Mutating a helical minibinder against a DUF4130 domain-containing protein

Target, from Pseudomonadota: MDLVTAETPILIFDGSFEGWLTCVFTIYENGWQHTPIVTIQAAHEVVPNFWQDTVTVATDEAKTLRVSDKLARVFGKFGKNGMRQLLWGFLSESPTVYSHLFGVVRFQLSNPNLDVWENYTHADVMAVSKLIKMVGRERHRMQAFVRFEQMQMPHTDKSVYFARVEPDFNVLPILHQHFKERYADQTWAIYDVKRGFGIYYAHDDPSEQVHIICDVDDEALLHPQQFYSKAEQQYQTLWQKYFTHVTIKERLNRKLHIQYLPKRYWKYLTEKMV

Starting binder, 73 residues: NSDDDEFTVIILYINIARMSKEEKKVYQEAFLKVVEEELKKAGGEPSDEELNEIFKKAMVEAQRAVNKMRENS

Here is the predicted structure of the unmutated complex.
């Protein structure tokens, strides 16, 4: 086995899901899917290899859509679990998972009538499945043991629940529905200090959506009330814009609006408040 | 609340975890701008489904803003 002549270049991508999909397209476009080992590395995790060329793959929307559509069809034959397993593999953030995930995709495309996730004899399936099990354990740990601090908002009777976490894996996306359902009647925020983003939910949010909060100062992480104030400010900014647009249609009945809106909310009816 | 929303959310979190602090700021600014514009176009109180579609569009446009930034660096 001649490693120099048998290998494709190492594909370097930006770490995004779409960048990885573009890598998959690039491999098949060049016929590299026939090489036994195809290596894909995220740019921030590059391991130098002086015996193998690299190629940087820029994310391409058209290529992403074509691969995404193909994978959704092929894995979707077996229910939603096929695509869910791919995405959970990404949540591991293992430096080697991107190559293994390609191996699983290649295996599935070569065996369109087989649910490849059930075939643990395949090395790439085994490798990703071990990582997925570790992601699942971290999810269960967080569901049971996230520690919230209860805080009182300034100028209100409302309590807000704040948690800082440093999970081994990127598990907030598979946790946010759990916390939304369990704490639907409360306002809470969870910040992943390792990955530098948080999620925020307000119980009186008409959208009933969990909002992602990024662009948080490092100092705010040390002072949960400062983090919450910034998260609440972003929520109030979005709500003010939503409320303004919705209620503009109802200004034809201004008497009704004034009658039912307490004076403390009048300051939010002007665009200067945004 | 379709199963497609689950995958869209997971993909968003995958991508945000890989953003720099500056990229996260650009993402959030672009996201909020799109939400504001789409709410204005809706003109009334959007349904839950319309609001979800607005957020999905905002996520796409915000990611495009980050991608453009990455192409120039």
């Amino acid at each position: 086995m001649d490693l120099v002549t048998a290998e494709t270049p190492i594909l370097i991508f930006d770490g995004s899901f779409e960048g990885w999909l573009t890598c998959v397209f690039t491999i098949y476009e060049n016929g590299w899917q026939h090489t036994p080992i195809v290596t894909i590395q995220a740019a921030h995790e590059v391991v130098p290899n002086f015996w193998q060329d690299t190629v940087t793959v820029a994310t391409d929307e058209a290529k992403t859509l074509r691969v995404s559509d193909k994978l959704a069809r092929v894995f979707g034959k077996f229910g939603k679990n096929g695509m869910r397993q791919l995405l959970w593999g990404f949540l591991s953030e293992s430096p080697t998972v991107y190559s293994h995930l390609f191996g699983v995709v290649r295996f599935q495309l070569s065996n369109p009538n087989l649910d490849v996730w059930e075939n643990y004899t395949h090395a790439d399936v085994m490798a990703v499945s071990k990582l997925i099990k570790m992601v699942g354990r971290e999810r269960h740990r967080m569901q049971a043991f996230v520690r919230f601090e209860q805080m009182q908002m300034p100028h209100t009777d409302k309590s807000v629940y704040f948690a800082r976490v440093e999970p081994d894996f990127n598990v907030l996306p598979i946790l946010h529905q759990h916390f939304k359902e369990r704490y639907a009647d409360q306002t809470w925020a969870i910040y992943d200090v390792k990955r530098g983003f948080g999620i925020y939910y307000a119980h009186d949010d008409p959208s009933e959506q969990v909002h992602i909060i990024c662009d948080v100062d490092d100092e705010a992480l040390l002072h949960p009330q400062q983090f919450y104030s910034k998260a609440e400010q972003q929520y109030q900014t979005l709500w003010q814009k939503y409320f303004t647009h919705v209620t503009i249609k109802e200004r034809l009945n201004r008497k009704l609006h004034i009658q039912y809106l307490p004076k403390r909310y009048w300051k939010y009816l002007t665009e200067k408040m945004v | 609340n379709s199963d497609d929303d689950e995958f869209t959310v997971i993909i968003l979190y995958i991508n945000i975890a890989r953003m720099s602090k500056e990229e996260k700021k650009v993402y959030q600014e672009a996201f909020l701008k799109v939400v504001e514009e789409e709410l204005k176009k809706a003109g009334g109180e959007p349904s839950d489904e319309e609001l979800n579609e607005i957020f999905k569009k905002a996520m796409v446009e915000a990611q495009r803003a980050v991608n453009k930034m990455r192409e120039n660096s």

Helix 1 of the binder lies along a largely hydrophobic site formed by the target's Phe17, Met83, Leu87, Phe90, Leu91, Pro173, Ile174, Phe197 and Ile212, with polar Glu18, Lys80, Arg84 and His176 alongside. Helix 2 runs past target Cys214, Asp215 and Tyr242, and helix 3 reaches target Asp14 and Glu61. All structures here are predictions, and every effect on binding is computed from their interfaces, not measured.

Each step mutates the current lead, initially the starting binder, and is compared with it. Mutations always refer to the binder.

Step 1, with V9F, I14A and V34A, scores about level with the current lead and is not kept. In helix 1, Val9 rests against target His176, while Phe9 finds no steady partner. Shortening Ile14 to alanine gives up packing on target Phe90 and Leu91. Position 34 in helix 2 has no steady contact either way. Small gains, such as binder Ala17 reaching target Phe197, may offset the losses.

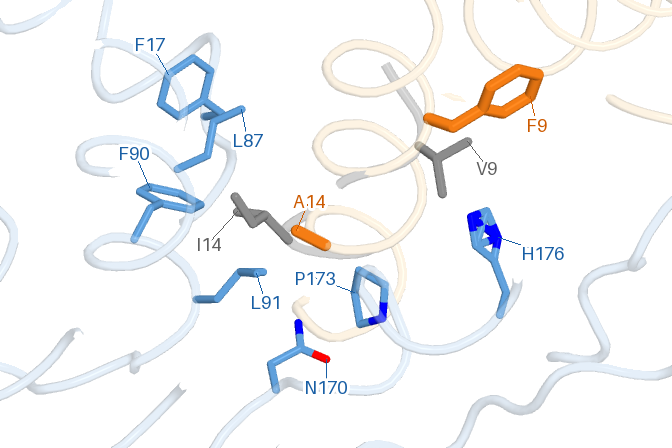
I14A and V9F near target Phe90, Leu91, Pro173 and His176, with old side chains gray, new ones orange and target residues blue. Here and below, any dashes link polar atoms that lie close in one sampled model; a bond that most other predictions lack is treated as absent in the text.

Step 2 makes I16T, F55Y and R70K and is predicted to destabilize the complex greatly. Ile16 in helix 1 packs against target Phe197 and Ile212, whereas the smaller, polar threonine only grazes Phe197. In helix 3, Tyr55 reaches target Ile258 as the pose shifts, and Lys70 keeps the salt bridge to target Asp14 without the arginine's packing. Thinner hydrophobic contact at position 16 is one plausible cause.

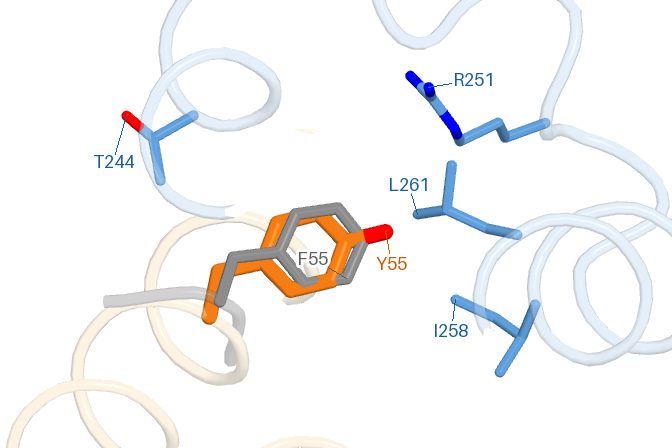
F55Y near target Thr244, Arg251, Ile258 and Leu261, with the old binder laid onto the new pose.

In step 3, F7L, F55I and R70Q score far below the current lead. The variant cannot be placed reliably, so only the old contacts offer clues. Phe7 in helix 1 spreads across target Lys80, Met83, Arg84 and Leu87, a surface that leucine probably covers less well. Neutral glutamine cannot reproduce Arg70's salt bridge to target Asp14. Phe55 has little contact to lose.

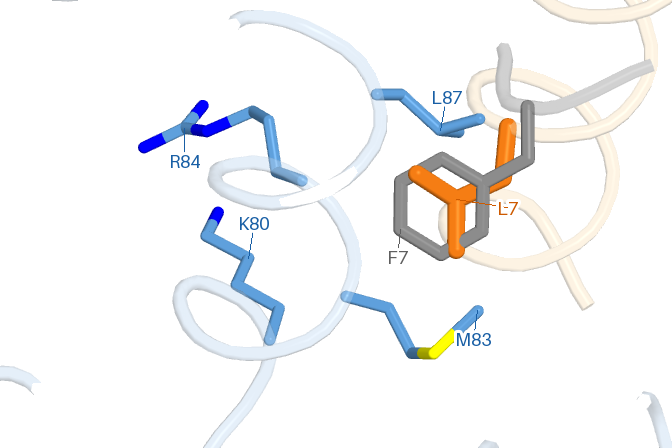
F7L beside target Lys80, Met83, Arg84 and Leu87.

Step 4 combines Y13K, F55Y and R70Y, and a large destabilization is predicted, with no dependable pose. Tyr13 in helix 1 sits among target Leu172, Pro173, Phe197, Ile199 and Ile212 and hydrogen-bonds to His176. Lysine would bring a charge into these nonpolar surroundings, which is usually costly. The helix 3 mutations also remove the positive partner of target Asp14.

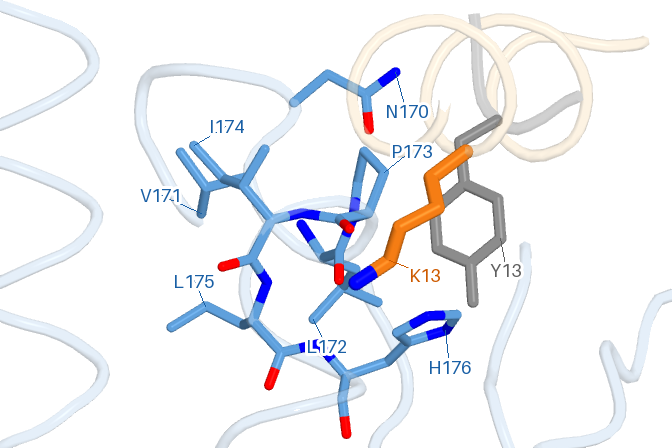
Y13K near target Asn170, Leu172, Pro173 and His176, with the variant laid onto the earlier design's pose.

I10H, K21D and R64S, in step 5, score far below the current lead and leave the binder's placement uncertain. Ile10 in helix 1 fits between target Leu87, Leu91, Pro173 and Ile174, where a rigid polar ring may sit poorly. Asp21 would put a negative charge near target Asp217, and serine cannot maintain Arg64's salt bridge to target Glu61.

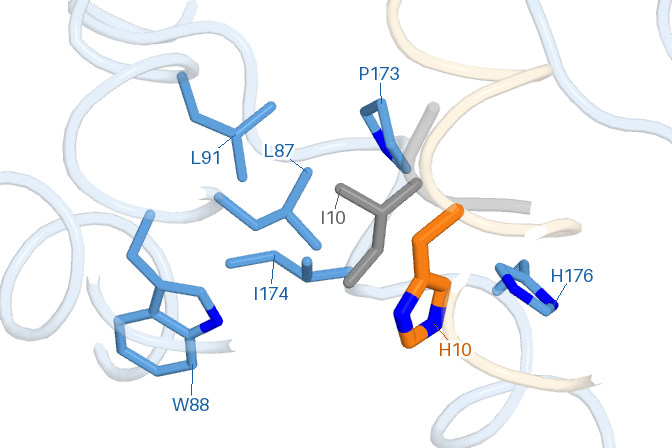
I10H among target Leu87, Leu91, Pro173 and Ile174.

Step 6 brings I10A, K21E and A42P, which are predicted to destabilize the complex severely. No trustworthy pose emerges. Alanine would leave much of Ile10's space empty, and position 21 again turns acidic near target Asp217. Ala42 has no steady target contact, but a proline there could disturb helix 2.

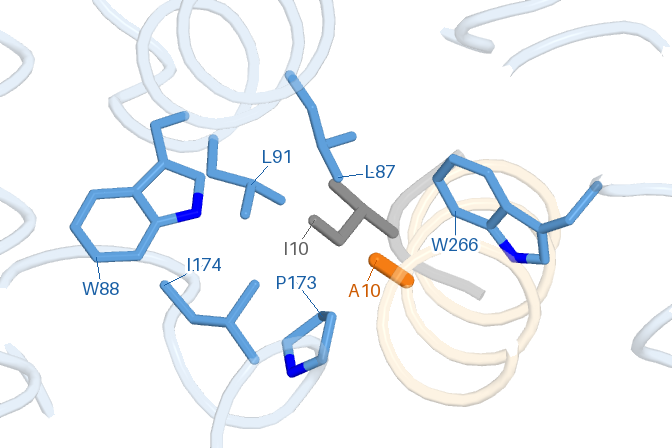
I10A near target Leu87, Trp88, Leu91 and Pro173.

For step 7, D3L, A17P and E45L give a score far below the current lead. Leu3 loses the aspartate's packing and salt bridge with target Lys80. Pro17 keeps the alanine's contact with target Arg195 and adds Phe197, while loop residue 45 trades target Val246 for His257 and a backbone hydrogen bond to Tyr242. These gains may be outweighed by the missing charge pair, proline strain in helix 1, or binder Tyr13's lost hydrogen bond to target His176.

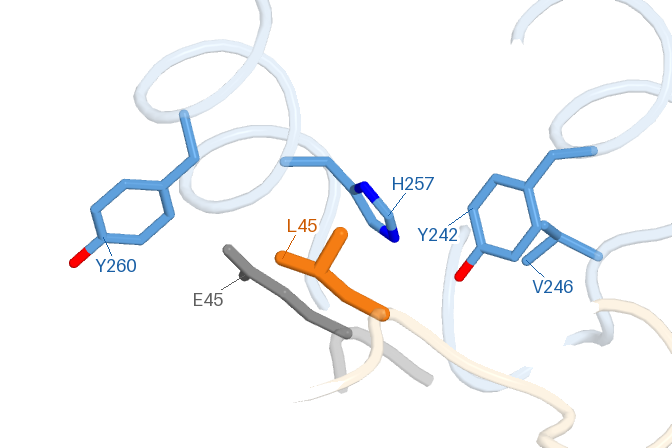
E45L near target Tyr242, Val246, His257 and Tyr260.

Step 8 introduces E6F, I10M and Q28E. The complex is predicted to be much less stable, and its arrangement is unresolved. Phenylalanine cannot preserve Glu6's salt bridge to target Arg84, and methionine replaces the compact Ile10 with a longer, more flexible chain. In helix 2, Gln28 touches target Cys214 and hydrogen-bonds to Gln234, and glutamate would add a charge there.

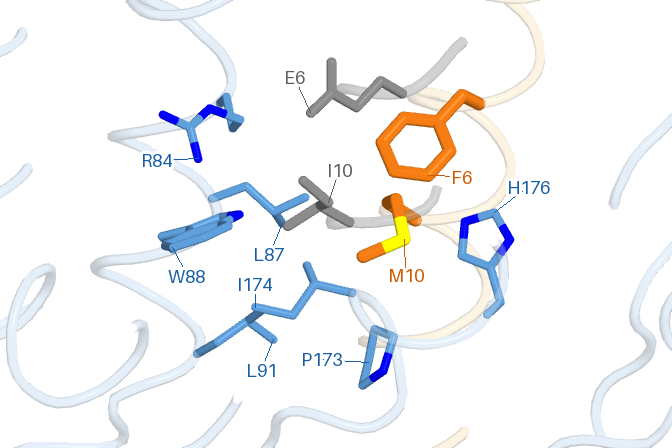
I10M and E6F near target Arg84, Leu87, Pro173 and His176.

With E6M, K24P and G44Q, step 9 scores far below the current lead and yields no reliable pose. Lys24 hydrogen-bonds to the backbone of target Arg195 and lies against Gly196 and Cys214. Proline cannot donate that bond and may distort helix 2. Position 6 again loses its charge, and loop residue Gly44, which only brushes target Val246, gives way to a less flexible residue.

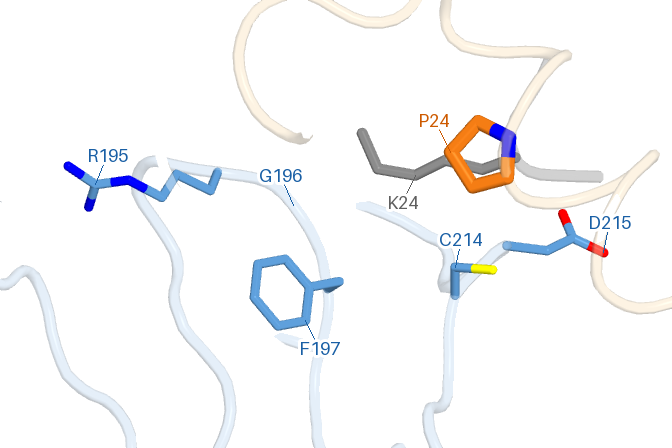
K24P near target Arg195, Gly196 and Cys214, with the variant laid onto the earlier design's pose.

Step 10 applies F7W, I10Y and Q28F, and strong destabilization is predicted. The binder has no convincing placement. Positions 7 and 10 both already touch target Leu87, so enlarging them together may crowd that face of helix 1. Phe28 also lacks the amide that bonds to target Gln234.

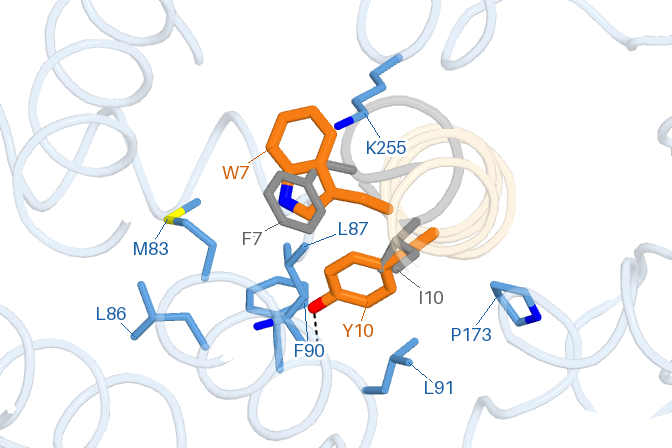
I10Y and F7W near target Met83, Leu87, Phe90 and Leu91.

L12M, N15W and A42Y make up step 11, which scores far below the current lead without a credible pose. Asn15 in helix 1 hydrogen-bonds to target Glu18 and the backbone of Phe17, and bulky tryptophan is unlikely to match that geometry. Methionine is a milder change for Leu12, which rests on target Ile212, and Tyr42 replaces a residue with no steady contact.

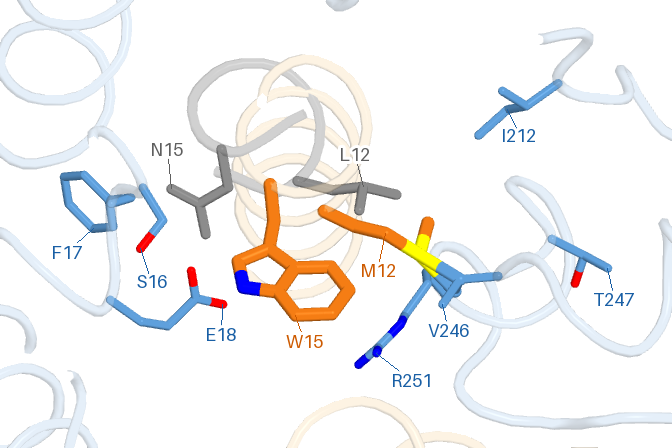
N15W and L12M near target Ser16, Phe17, Glu18 and Ile212.

In step 12, F7H, V9F and I11Y are predicted to destabilize the complex heavily. His7 retains target Met83 and Leu87 but not Lys80 or Arg84. Phe9 adds target Ile212 to its His176 contact, and Tyr11 touches target Phe17 and Leu87 just as isoleucine does. Binder Glu6 loses its salt bridge and binder Tyr13 its backbone bond to target Asn170. More polar side chains around Leu87 may contribute, though the contacts do not fully explain so large a drop.

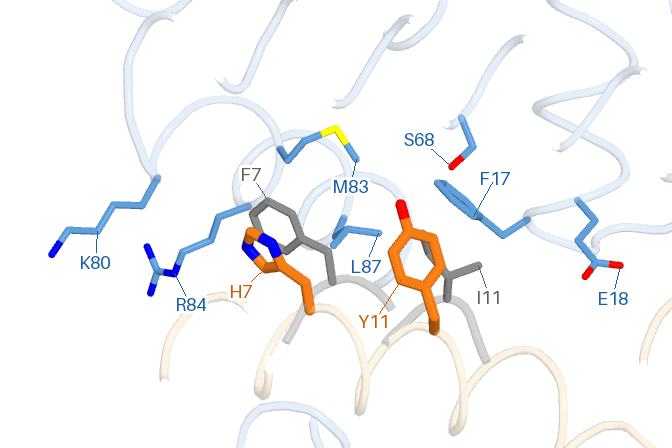
F7H and I11Y near target Phe17, Met83, Arg84 and Leu87.

Step 13, with V9F, Y13L and I14A, scores above the current lead and replaces it. In a shifted pose, Phe9 covers target Pro173, His176 and Ile212, where valine reaches only His176. Leu13 gives up the tyrosine's hydrogen bonds but keeps target Pro173, Phe197 and Ile212, and Ala14 still touches target Phe90. Binder Glu6 switches from target Arg84 to a hydrogen bond with His176. Step 1 shares V9F and I14A and shows no gain, which points to Y13L in this combination, although that step also carries V34A. The smaller leucine may make room for the Phe9 ring.

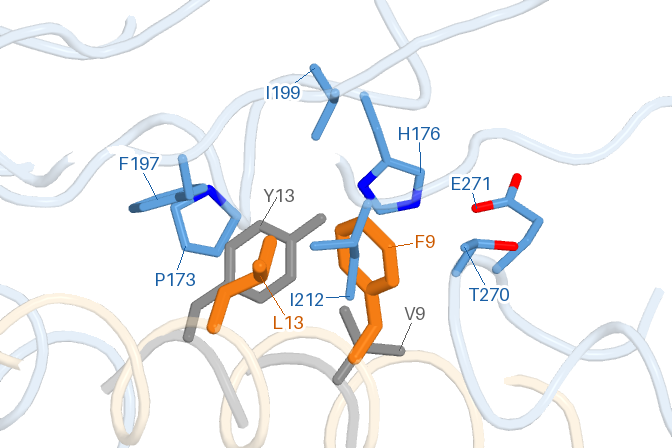
Y13L and V9F near target Pro173, His176, Phe197 and Ile212.

Step 14 makes F7L, F9V and E45K on this new lead and scores below it. Leu7 only skims target Leu87, where phenylalanine packs on Met83, Arg84 and Leu87. Val9 likewise loses target Pro173 and Ile212 and hardly reaches His176. The pose moves, and loop residue Lys45 gains a contact with target Glu250. That apparently does not repay the loss of two aromatic rings from helix 1.

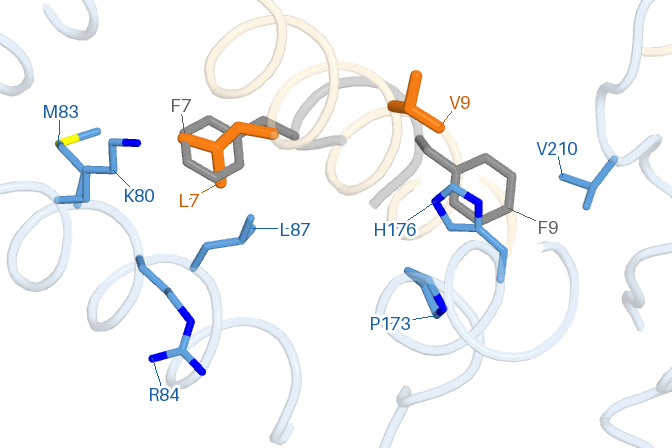
F9V and F7L near target Met83, Leu87, Pro173 and His176.

E6L, V35F and D48W, in step 15, are predicted to destabilize the complex. Leu6 cannot make the glutamate's hydrogen bond to target His176. As the pose shifts, Phe35 in helix 2 gains packing on target Leu238, while Trp48 in helix 3 stays as marginal as the aspartate. Added hydrophobic bulk seems a poor exchange for the polar contact.

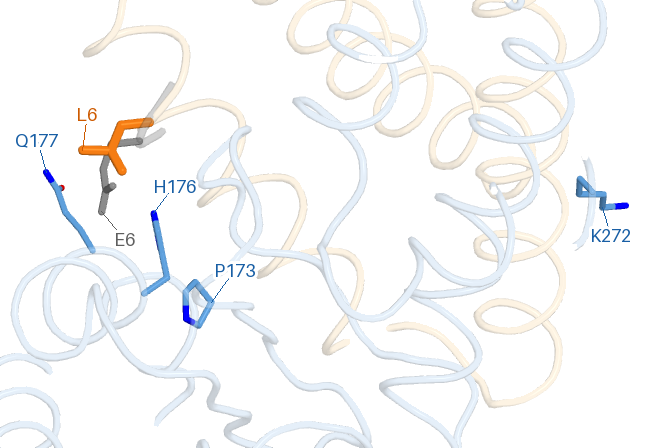
E6L near target Pro173, His176 and Gln177.

Step 16 uses F31W, L32M and Q63Y and scores far below the current lead. In helix 2, position 31 moves from target Tyr268 to Tyr235, and Met32 packs on target Gln234 and Tyr235 where leucine has only glancing contacts. In helix 3, Tyr63 loses the glutamine's packing on target Asp14 and Ser16. Binder Lys21 and Lys25 both lose contacts with target Asp215, suggesting that the new side chains shift the binder at the expense of its polar contacts.

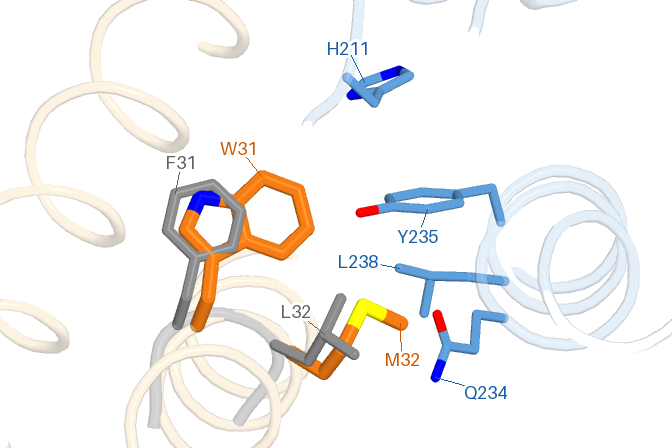
L32M and F31W near target Gln234, Tyr235 and Leu238, with the old binder laid onto the new pose.

In step 17, I10Q, L39V and E61R are predicted to stabilize the complex, and the variant becomes the current lead. Gln10 gives up target Leu91 and Ile174 but packs on Leu87 and Pro173 and hydrogen-bonds to the Pro173 backbone. Unlike the earlier replacements here, made on the starting binder, it pairs a flexible stem with an amide tip. In helix 3, binder Glu61 sits near the like-charged target Glu61, and arginine turns that repulsion into a salt bridge. Val39 loses the leucine's contact with target Tyr265, and the pose shifts. Both new polar contacts plausibly help, but neither is tested alone.

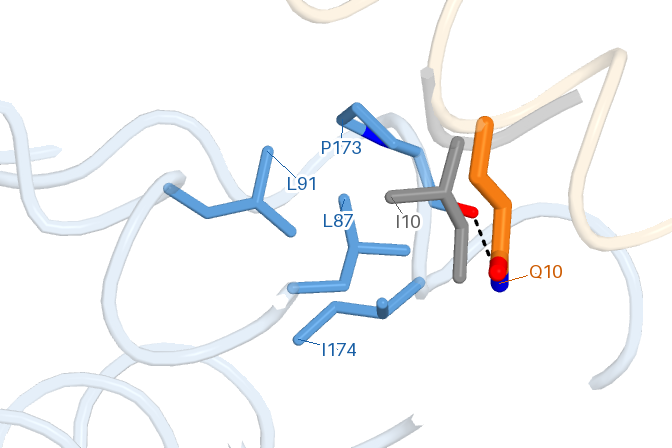
I10Q near target Leu87, Leu91, Pro173 and Ile174.

The best design overall is that of step 17, carrying V9F, I10Q, Y13L, I14A, L39V and E61R. It scores far above the starting binder, and its interface is predicted with confidence.

Final binder: NSDDDEFTFQILLANIARMSKEEKKVYQEAFLKVVEEEVKKAGGEPSDEELNEIFKKAMVRAQRAVNKMRENS

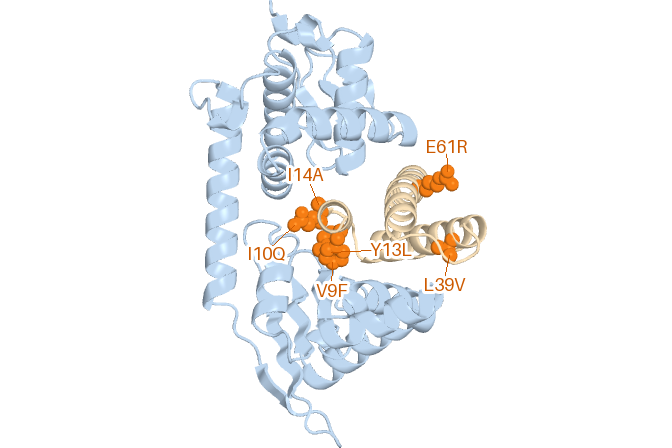
The whole final complex, with the target pale blue, the binder pale orange and side chains that differ from the start as orange spheres.

Since mutations come in groups, the lessons for single positions are inferences. The predictions favor an interface carried by binder helix 1, with phenylalanine at position 7 against target Phe17, Met83 and Leu87, and another at 9 against target His176 and Ile212. Medium aliphatic side chains suit positions 11, 12, 13 and 16, covering target Phe17, Pro173, Phe197 and Ile212, and alanine suffices at 14. Position 10 accommodates isoleucine or a glutamine that bonds to the target backbone.

Around this core, the predictions favor matched polar partners: binder Asp3 for target Lys80, Glu6 for target His176, Asn15 for target Glu18, Lys24 for the target Arg195 backbone, Lys25 for target Asp215, and Arg61 for target Glu61. Binder Gln63, Asn67 and Arg70 gather around target Asp14, while Phe31, Leu32 and Phe55 pack on target Leu238, Trp239, Tyr242 and Phe243. The predictions argue against prolines in the helices, a charge at position 13, smaller side chains at 7 and 16, acids facing the target's acidic residues, and bulky or hydrophobic replacements for side chains that already make hydrogen bonds or salt bridges.